Client: How does a nanobody grip a site where exposed hydrophobic side chains lie among charged ones? The target is an ApaG domain from Opitutae.

Target sequence: MDEQGARSKPSPEGLFVTLDDLKYSYNPIHAPADKPHLFAYHLTIHNHAETSVTILARKWILEYEDGKMDVFEGDKVIGRTPELTPGQSFSYTSFHLVPGNAHARGAFHGVDAEGALFSVVIPEFKMTIPGDAACN

Starting nanobody: QVKLEESGGGLVQAGGSLRLSCAASGSTSYIFQIGWFRQAPGKEREFVADIVPLLGVTYYADSVKGRFTIYRDNYKNTVYLQMNSLKPEDTAVYYCNASTSSSSGDYWGQGTQVTVSS

Predicted structure:
């Protein structure tokens, strides 16, 4: 279905994001005590559109089982604002730290070659902490 | 609140090396991404390199791949940029840049000058 129908500025046709990998690890020593669960994700932004785009920012919403949410917004993607010409892709790995099972939603924000602002949705994914044996 | 302090800039001949340091203070458990940008006179600030410390993943601009290496100190909240085979085109003010999970914006250092003479 048309995922751009609810947005004020739909992304260029052919611009899309894939979740390429999602891995769990548990590291209470280096992660904050209240968020010891790390989910590393690998995303690719694909520009199959006929125009160049520049990605400027991202937004994440992490929804937990109790209905609480964390909202994270930031300029850039891994410290960069990639410009994607037609046919180019940009891939990166980053992570979320969570206190428990979560559902991740997100979007990238950018400008097209005409200077118009747009959003492109990140595929929604679950971050489910493995059972008792996940760390052993 | 994170504070970033750069050091290690200076004047060096082409072909030489420098190591830049960025010391982060104020929040040691929440720096998720830290790296370097540079700005030459009359040019826009451009990405150089960054690292995702908890994952050990690094990214480089094409213009510096194979010459620059970014890495962190395991015992201090410090990130280094080893710059080898320096060229006059590398002359710029180098800025440390970091992001945290709790901030909607980036943190920037004051910059350190690198000048590569031919």
């Amino acid at each position: 279905m048309d995922e751009q129908g609810a947005r004020s500025k739909p992304s260029p046709e052919g611009l899309f994001v894939t979740l390429d990998d999602l891995k769990y690890s548990y590291n209470p020593i280096h992660a904050p005590a209240d968020k010891p669960h790390l989910f590393a994700y690998h995303l690719t932004i694909h520009n199959h559109a006929e125009t160049s785009v520049t990605i400027l920012a991202r937004k994440w919403i992490l929804e937990y089982e109790d209905g609480k949410m964390d909202v994270f917004e930031g300029d850039k993607v891994i410290g960069r604002t990639p410009e994607l010409t037609p046919g180019q892709s940009f891939s990166y790995t980053s992570f979320h730290l969570v206190p428990g099972n979560a559902h991740a939603r997100g979007a990238f924000h950018g400008v097209d070659a005409e200077g118009a602002l747009f959003s492109v949705v990140i595929p929604e994914f679950k971050m489910t902490i493995p059972g008792d044996a996940a760390c052993n | 609140q994170v504070k970033l302090e750069e050091s290690g800039g200076g004047l060096v001949q082409a072909g030489g090396s420098l190591r830049l340091s960025c010391a982060a203070s104020g929040s040691t458990s929440y720096i998720f991404q830290i790296g370097w940008f540079r700005q030459a006179p009359g040019k826009e600030r451009e990405f150089v390199a960054d690292i995702v410390p908890l994952l050990g993943v690094t990214y480089y601009a094409d213009s510096v791949k194979g010459r620059f290496t970014i890495y962190r100190d395991n015992y201090k909240n410090t990130v280094y940029l080893q710059m080898n085979s320096l060229k006059p085109e590398d002359t710029a003010v180098y800025y440390c840049n970091a992001s945290t999970s709790s901030s909607s914006g980036d943190y920037w250092g004051q910059g350190t000058q690198v000048t590569v003479s031919s």

Consultant: It has to cover the nonpolar surface of strands and loops without leaving charges stranded away from water. All structures and binding outcomes here are computed, and none is measured. Residues are numbered sequentially along each chain, not by an antibody scheme.

Each step makes substitutions in the binder and is compared with the reference, the best design so far.

Client: The binder's Asp106, in CDR3, forms a salt bridge with target Lys76. What does glutamate in its place do?

Consultant: Computed binding is about unchanged, so the starting design remains the reference. Glu106 keeps the bridge, which seems to tolerate either length of acid.

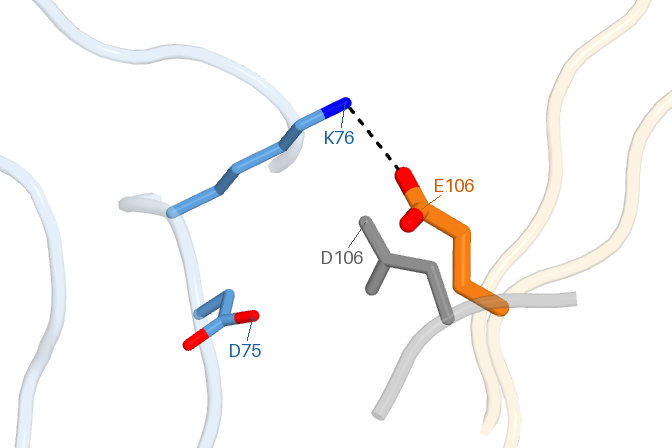
Glutamate in place of Asp106 near target Asp75 and Lys76, with the old side chain gray, the new one orange and target residues blue. Dashes in these pictures mark polar contacts in a single prediction; some don't hold up in repeat predictions, and the text doesn't count them.

Client: Ser99, also in CDR3, has no lasting contact with the target. What about glutamate in place of Ser99?

Consultant: That is a far better predicted binder and becomes the reference. Glu99 forms a salt bridge with target Arg58, probably the main gain, since serine is short and uncharged. Binder Tyr30 also gains contact with target Phe95 and Leu97, while binder Phe37 loses target Gly79.

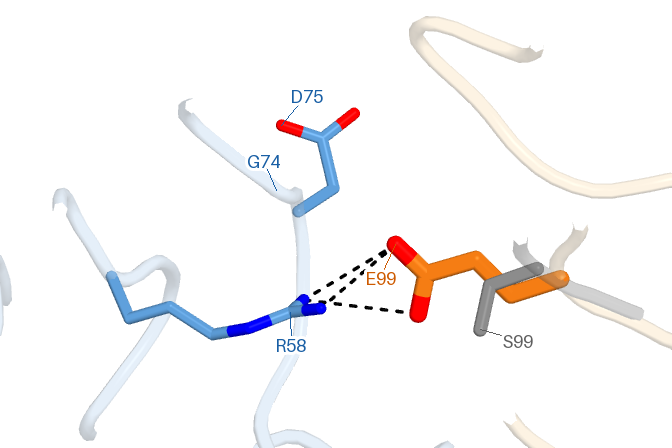
Glutamate in place of Ser99, with target Arg58, Gly74 and Asp75.

Client: Tyr59 in CDR2 lies against target Ile78 and Tyr92 and hydrogen-bonds to the backbone of Thr93. And with serine in place of Tyr59?

Consultant: Computed binding goes down sharply, and the binder cannot be placed reliably. Serine keeps a hydroxyl, but presumably lacks the reach for that hydrogen bond and the bulk to cover those side chains.

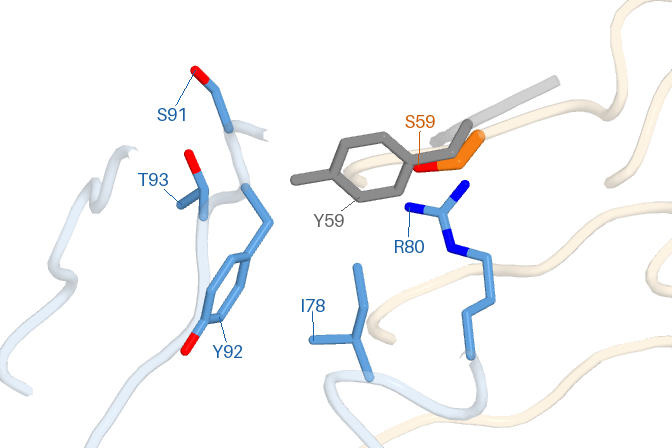
Serine in place of Tyr59, with target Ile78, Arg80, Tyr92 and Thr93.

Client: Take glutamate in place of Leu54 together with lysine in place of Asp106. The CDR2 leucine touches target His30 and Phe95, and the aspartate pairs with Lys76.

Consultant: The pair is far inferior by the score, with no dependable bound structure. One substitution brings a charge to a largely nonpolar patch, and the other sets lysine against lysine. Either could be costly, and this step cannot separate them.

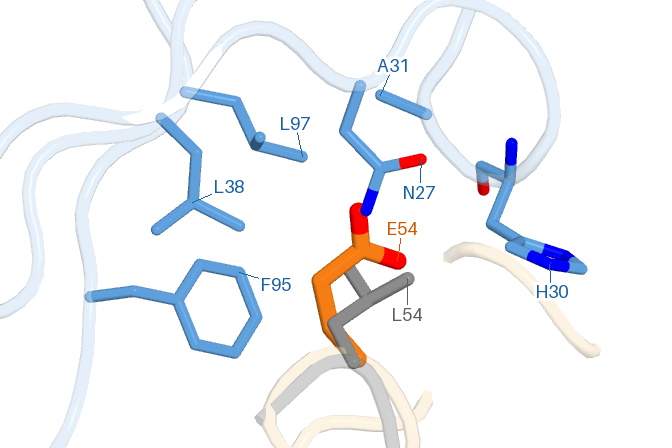
Glutamate in place of Leu54, overlaid on the reference pose, with target His30, Leu38, Phe95 and Leu97.

Client: What about threonine in place of Val57, which contacts target Thr93 from CDR2, plus tyrosine in place of Ser104, a CDR3 residue with no stable contact?

Consultant: This is a poorer predicted binder. Neither new residue settles on the target, and binder Tyr30 loses target Phe95 and Leu97. Lost nonpolar contact may explain the decline, but neither substitution can be blamed alone.

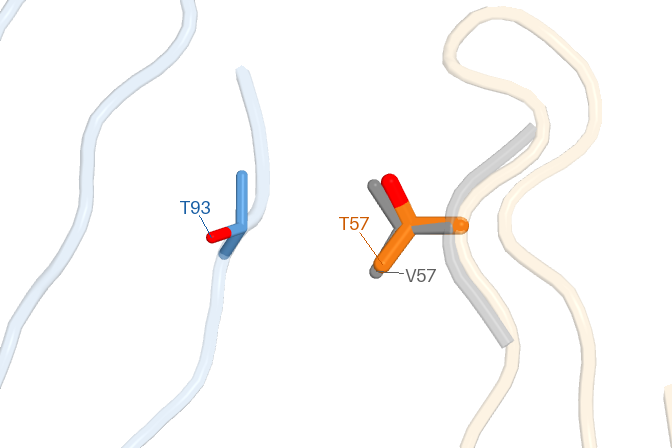
Threonine in place of Val57, with target Thr93.

Client: Asn97, at the base of CDR3, only grazes target Lys76. How does glutamine in place of Asn97 fare?

Consultant: It is level with the reference by the score and is not kept. Gln97 brushes target Gly79 instead, apparently exchanging one marginal contact for another.

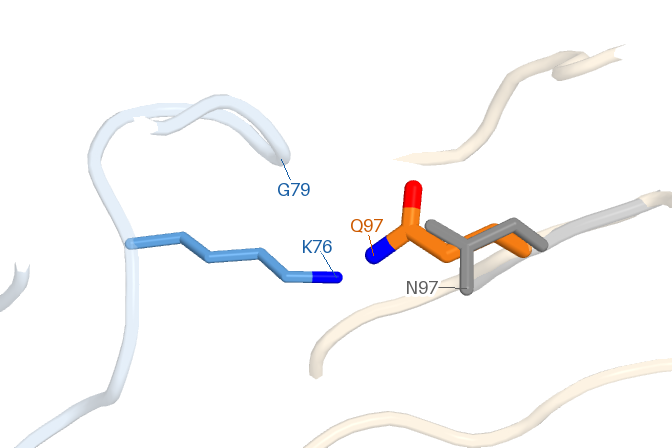
Glutamine in place of Asn97, with target Lys76 and Gly79.

Client: Suppose we put isoleucine in place of Val57 and valine in place of Tyr59. The old residues meet target Thr93, and the tyrosine also covers Ile78 and Tyr92.

Consultant: Computed binding goes down a long way, and the docking is uncertain. Valine has neither tyrosine's ring nor its hydroxyl. The serine result makes position 59 the likelier cause, though the isoleucine may contribute.

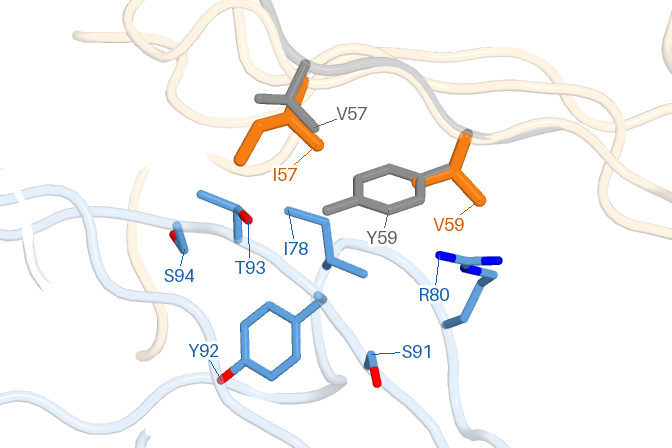
Valine in place of Tyr59 and isoleucine in place of Val57, overlaid on the reference pose, with target Ile78, Tyr92 and Thr93.

Client: Leu55 in CDR2 nestles among target Leu38, Ala40, Thr93, Ser94 and Phe95. What happens with arginine in place of Leu55?

Consultant: The variant is a much poorer predicted binder, with no trustworthy placement. A long, charged side chain probably cannot enter this mostly nonpolar spot without crowding it or giving up water.

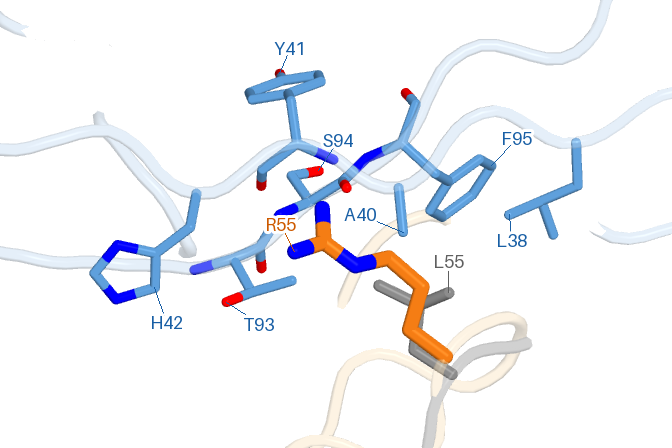
Arginine in place of Leu55, overlaid on the reference pose, with target Leu38, Ala40, Thr93, Ser94 and Phe95.

Client: Phe32 in CDR1 rests on target Phe95. And lysine in place of Phe32?

Consultant: Computed binding hardly moves, and the reference stays. Lys32 still touches Phe95, perhaps through its hydrocarbon stem. Its charge comes close to target Arg58, but that expected repulsion brings no evident net penalty.

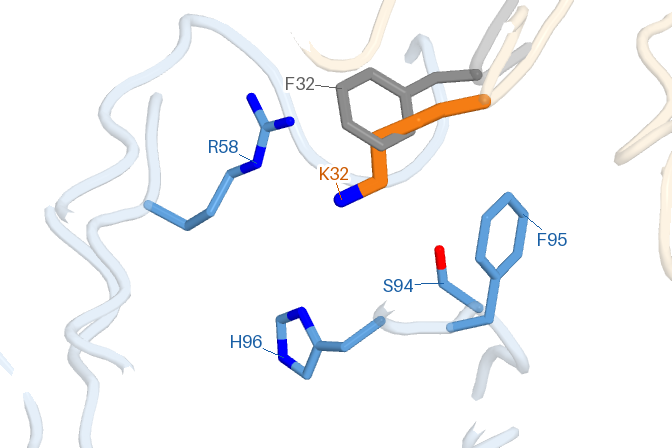
Lysine in place of Phe32, with target Arg58 and Phe95.

Client: What about tryptophan in place of Glu99, the residue now paired with target Arg58?

Consultant: By the score it is far inferior, and no convincing complex emerges. Tryptophan can stack against arginine, but it cannot form the salt bridge and may be too bulky here. Both it and serine fall well short of glutamate, which suggests that the charge matters.

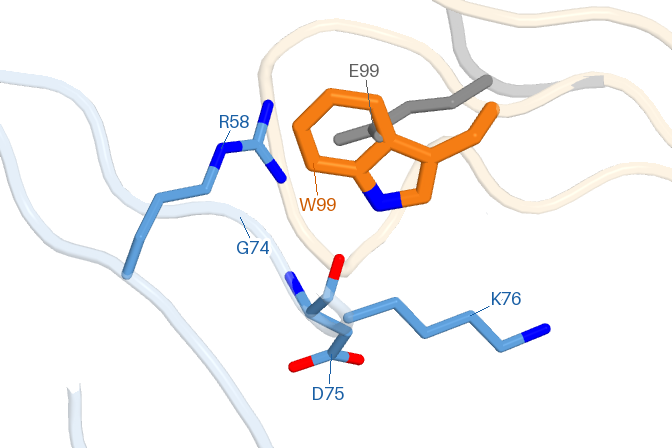
Tryptophan in place of Glu99, overlaid on the reference pose, with target Arg58, Asp75 and Lys76.

Client: Leu54 meets target His30 and Phe95. What does phenylalanine in place of Leu54 do?

Consultant: It is an equally good predicted binder, near enough, and is not adopted. The ring keeps those contacts and spreads to target Asn27, Ala31, Leu38 and Leu97. There seems to be room, but touching more of the target does not ensure a better score.

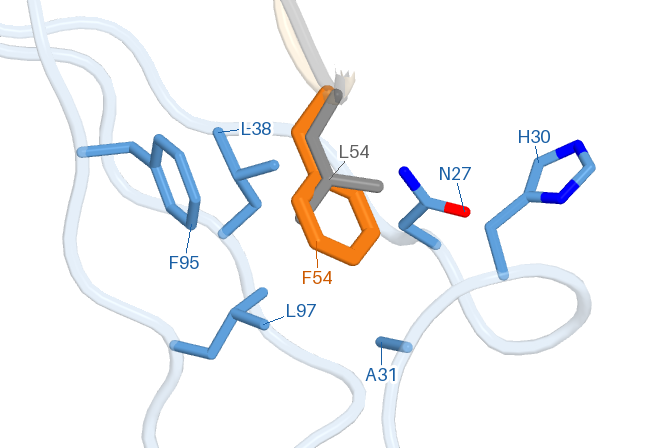
Phenylalanine in place of Leu54, with target Asn27, His30, Ala31, Leu38, Phe95 and Leu97.

Client: Val52 in CDR2 touches target Ile78 and Phe95. How about leucine in place of Val52?

Consultant: Computed binding goes up, and this becomes the reference, carrying Glu99 and Leu52. The leucine sits against target Ser94 and Phe95. Its greater reach may fill the space along that strand better, even though contacts with target Ile78 are lost here and at binder Gln33, and binder Leu55 leaves target Thr93.

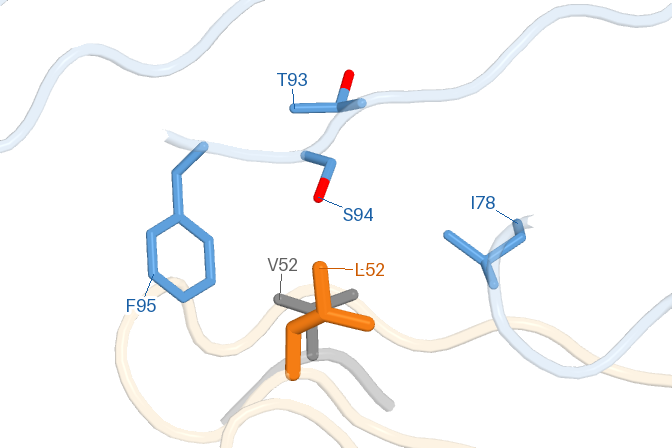
Leucine in place of Val52, with target Ile78, Ser94 and Phe95.

Client: Ser102 in CDR3 makes no persistent contact. What about threonine in place of Ser102?

Consultant: The two are comparable by the score, so serine stays. Thr102 does not engage the target either, and its extra methyl group probably has nothing to cover.

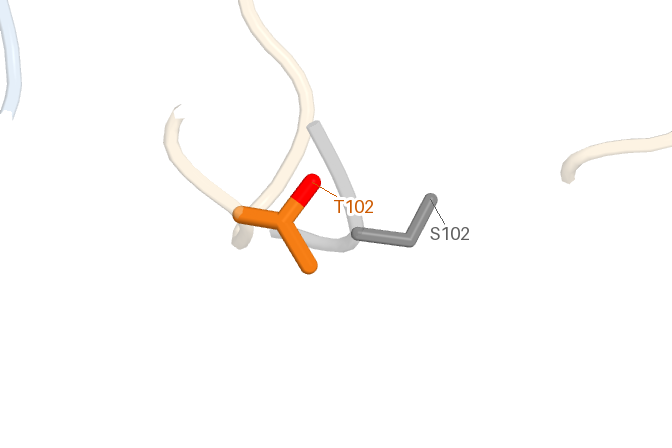
Threonine in place of Ser102, with no target residue near enough to be drawn.

Client: And methionine in place of Phe32, the ring that leans on target Phe95?

Consultant: That gives a poorer predicted binder. Met32 still touches Phe95, but binder Tyr30 loses target Phe95 and Leu97 and hydrogen-bonds to target Asp34. That rearrangement may be the cost. Loss of the ring alone is an unlikely reason, since lysine is tolerated on the earlier reference, and the contacts at position 32 do not explain the difference.

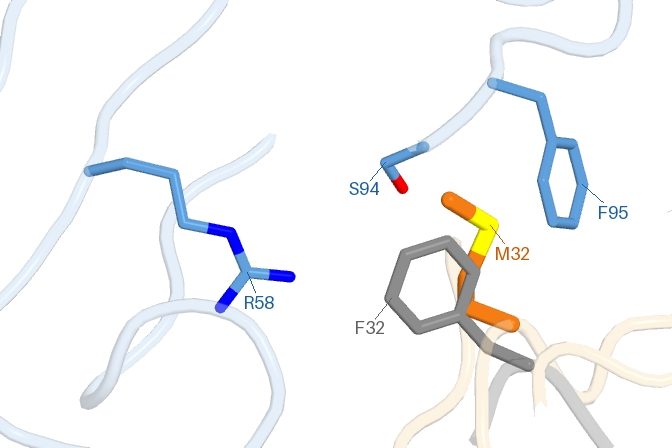
Methionine in place of Phe32, with target Arg58, Ser94 and Phe95.

Client: Pro53 in CDR2 has no regular contact with the target. What follows from isoleucine in place of Pro53?

Consultant: Computed binding goes down steeply, and the binder's position becomes uncertain. No direct contact accounts for this. Proline restricts the backbone, so it may hold the loop in the shape that presents binder Leu52, Leu54 and Leu55.

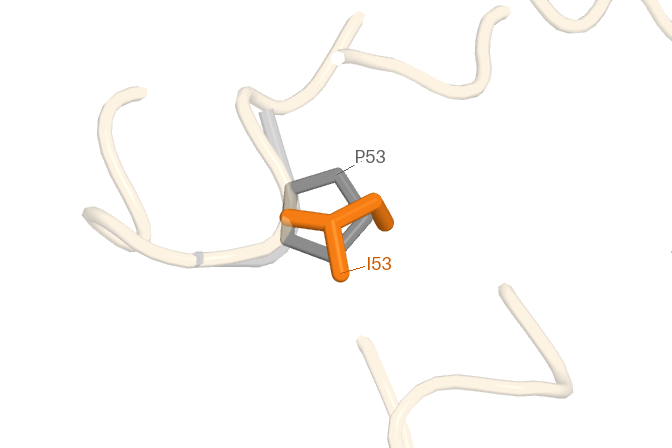
Isoleucine in place of Pro53, with no target residue near enough to be drawn.

Client: With Leu52 present, what does serine in place of Tyr59 do? The tyrosine still meets target Ile78, Tyr92 and the Thr93 backbone.

Consultant: It is inferior by the score, though by less than before. A bound structure is predicted this time, with Ser59 just skimming target Arg80 and binder Leu52 and Leu55 losing target Ser94. Leu52 may cushion the loss, but the tyrosine's packing and hydrogen bond still appear to matter.

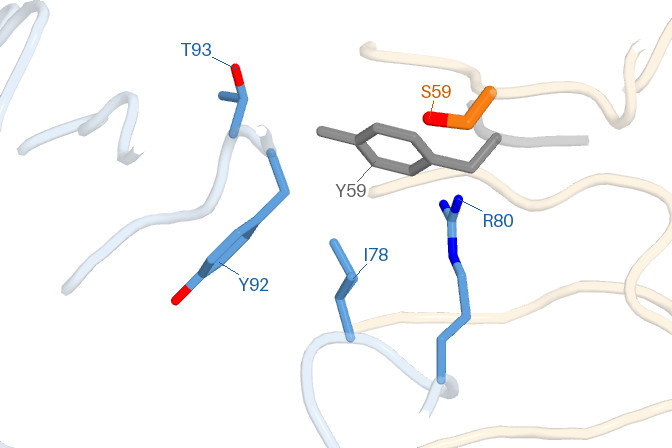
Serine in place of Tyr59, with target Ile78, Arg80, Tyr92 and Thr93.

Client: Consider leucine in place of Asp50 with isoleucine in place of Leu54, both in CDR2. The aspartate glances off target Ile78 and Gly79, and Leu54 now contacts His30, Leu38, Phe95 and Leu97.

Consultant: The pair is far superior by the score and becomes the reference. Leu50 packs against target Ile78, Ile54 retains His30 and Phe95, and binder Phe37 regains target Gly79. Replacing a charge beside Ile78 with a hydrophobic side chain is a plausible reason, but neither substitution is tested alone, so the credit belongs to the pair.

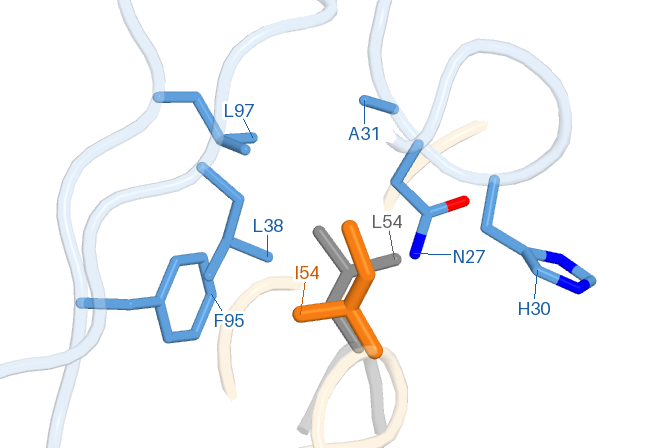
Isoleucine in place of Leu54, with target His30, Leu38, Phe95 and Leu97.

Client: Which design is best overall?

Consultant: This last one, carrying Leu50, Leu52, Ile54 and Glu99. It is a far better predicted binder than the start, and its interface is modelled with confidence.

Final sequence: QVKLEESGGGLVQAGGSLRLSCAASGSTSYIFQIGWFRQAPGKEREFVALILPILGVTYYADSVKGRFTIYRDNYKNTVYLQMNSLKPEDTAVYYCNAETSSSSGDYWGQGTQVTVSS

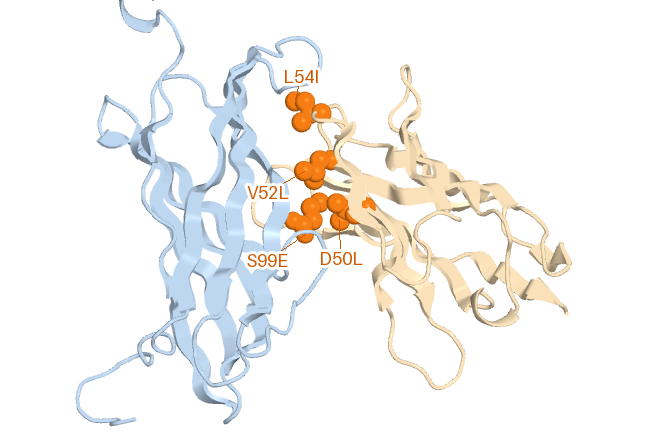
The whole final complex, with the target pale blue, the binder pale orange and the side chains that differ from the start as orange spheres.

Client: So what does this target want from a binder?

Consultant: The predictions favor nonpolar cover around target Phe95 and Ile78. Binder Tyr30, Phe32, Leu52, Ile54 and Leu55 surround Phe95, while Leu50, Leu52 and Tyr59 meet Ile78, and framework Phe37 and Phe47 rest on the adjoining target loop. Leucine is preferred to valine at 52, and Leu50 and Ile54 are supported as a pair.

They also favor glutamate at binder position 99, facing target Arg58, and tyrosine at 59, which combines packing with a hydrogen bond to the target backbone. Binder Pro53 is worth keeping, probably for loop shape.

The predictions argue against arginine at 55, small side chains at 59, tryptophan at 99, methionine at 32, and the combination of Glu54 with Lys106. Conservative substitutions at 97, 102 and 106 make little difference, and neither does a larger ring at 54.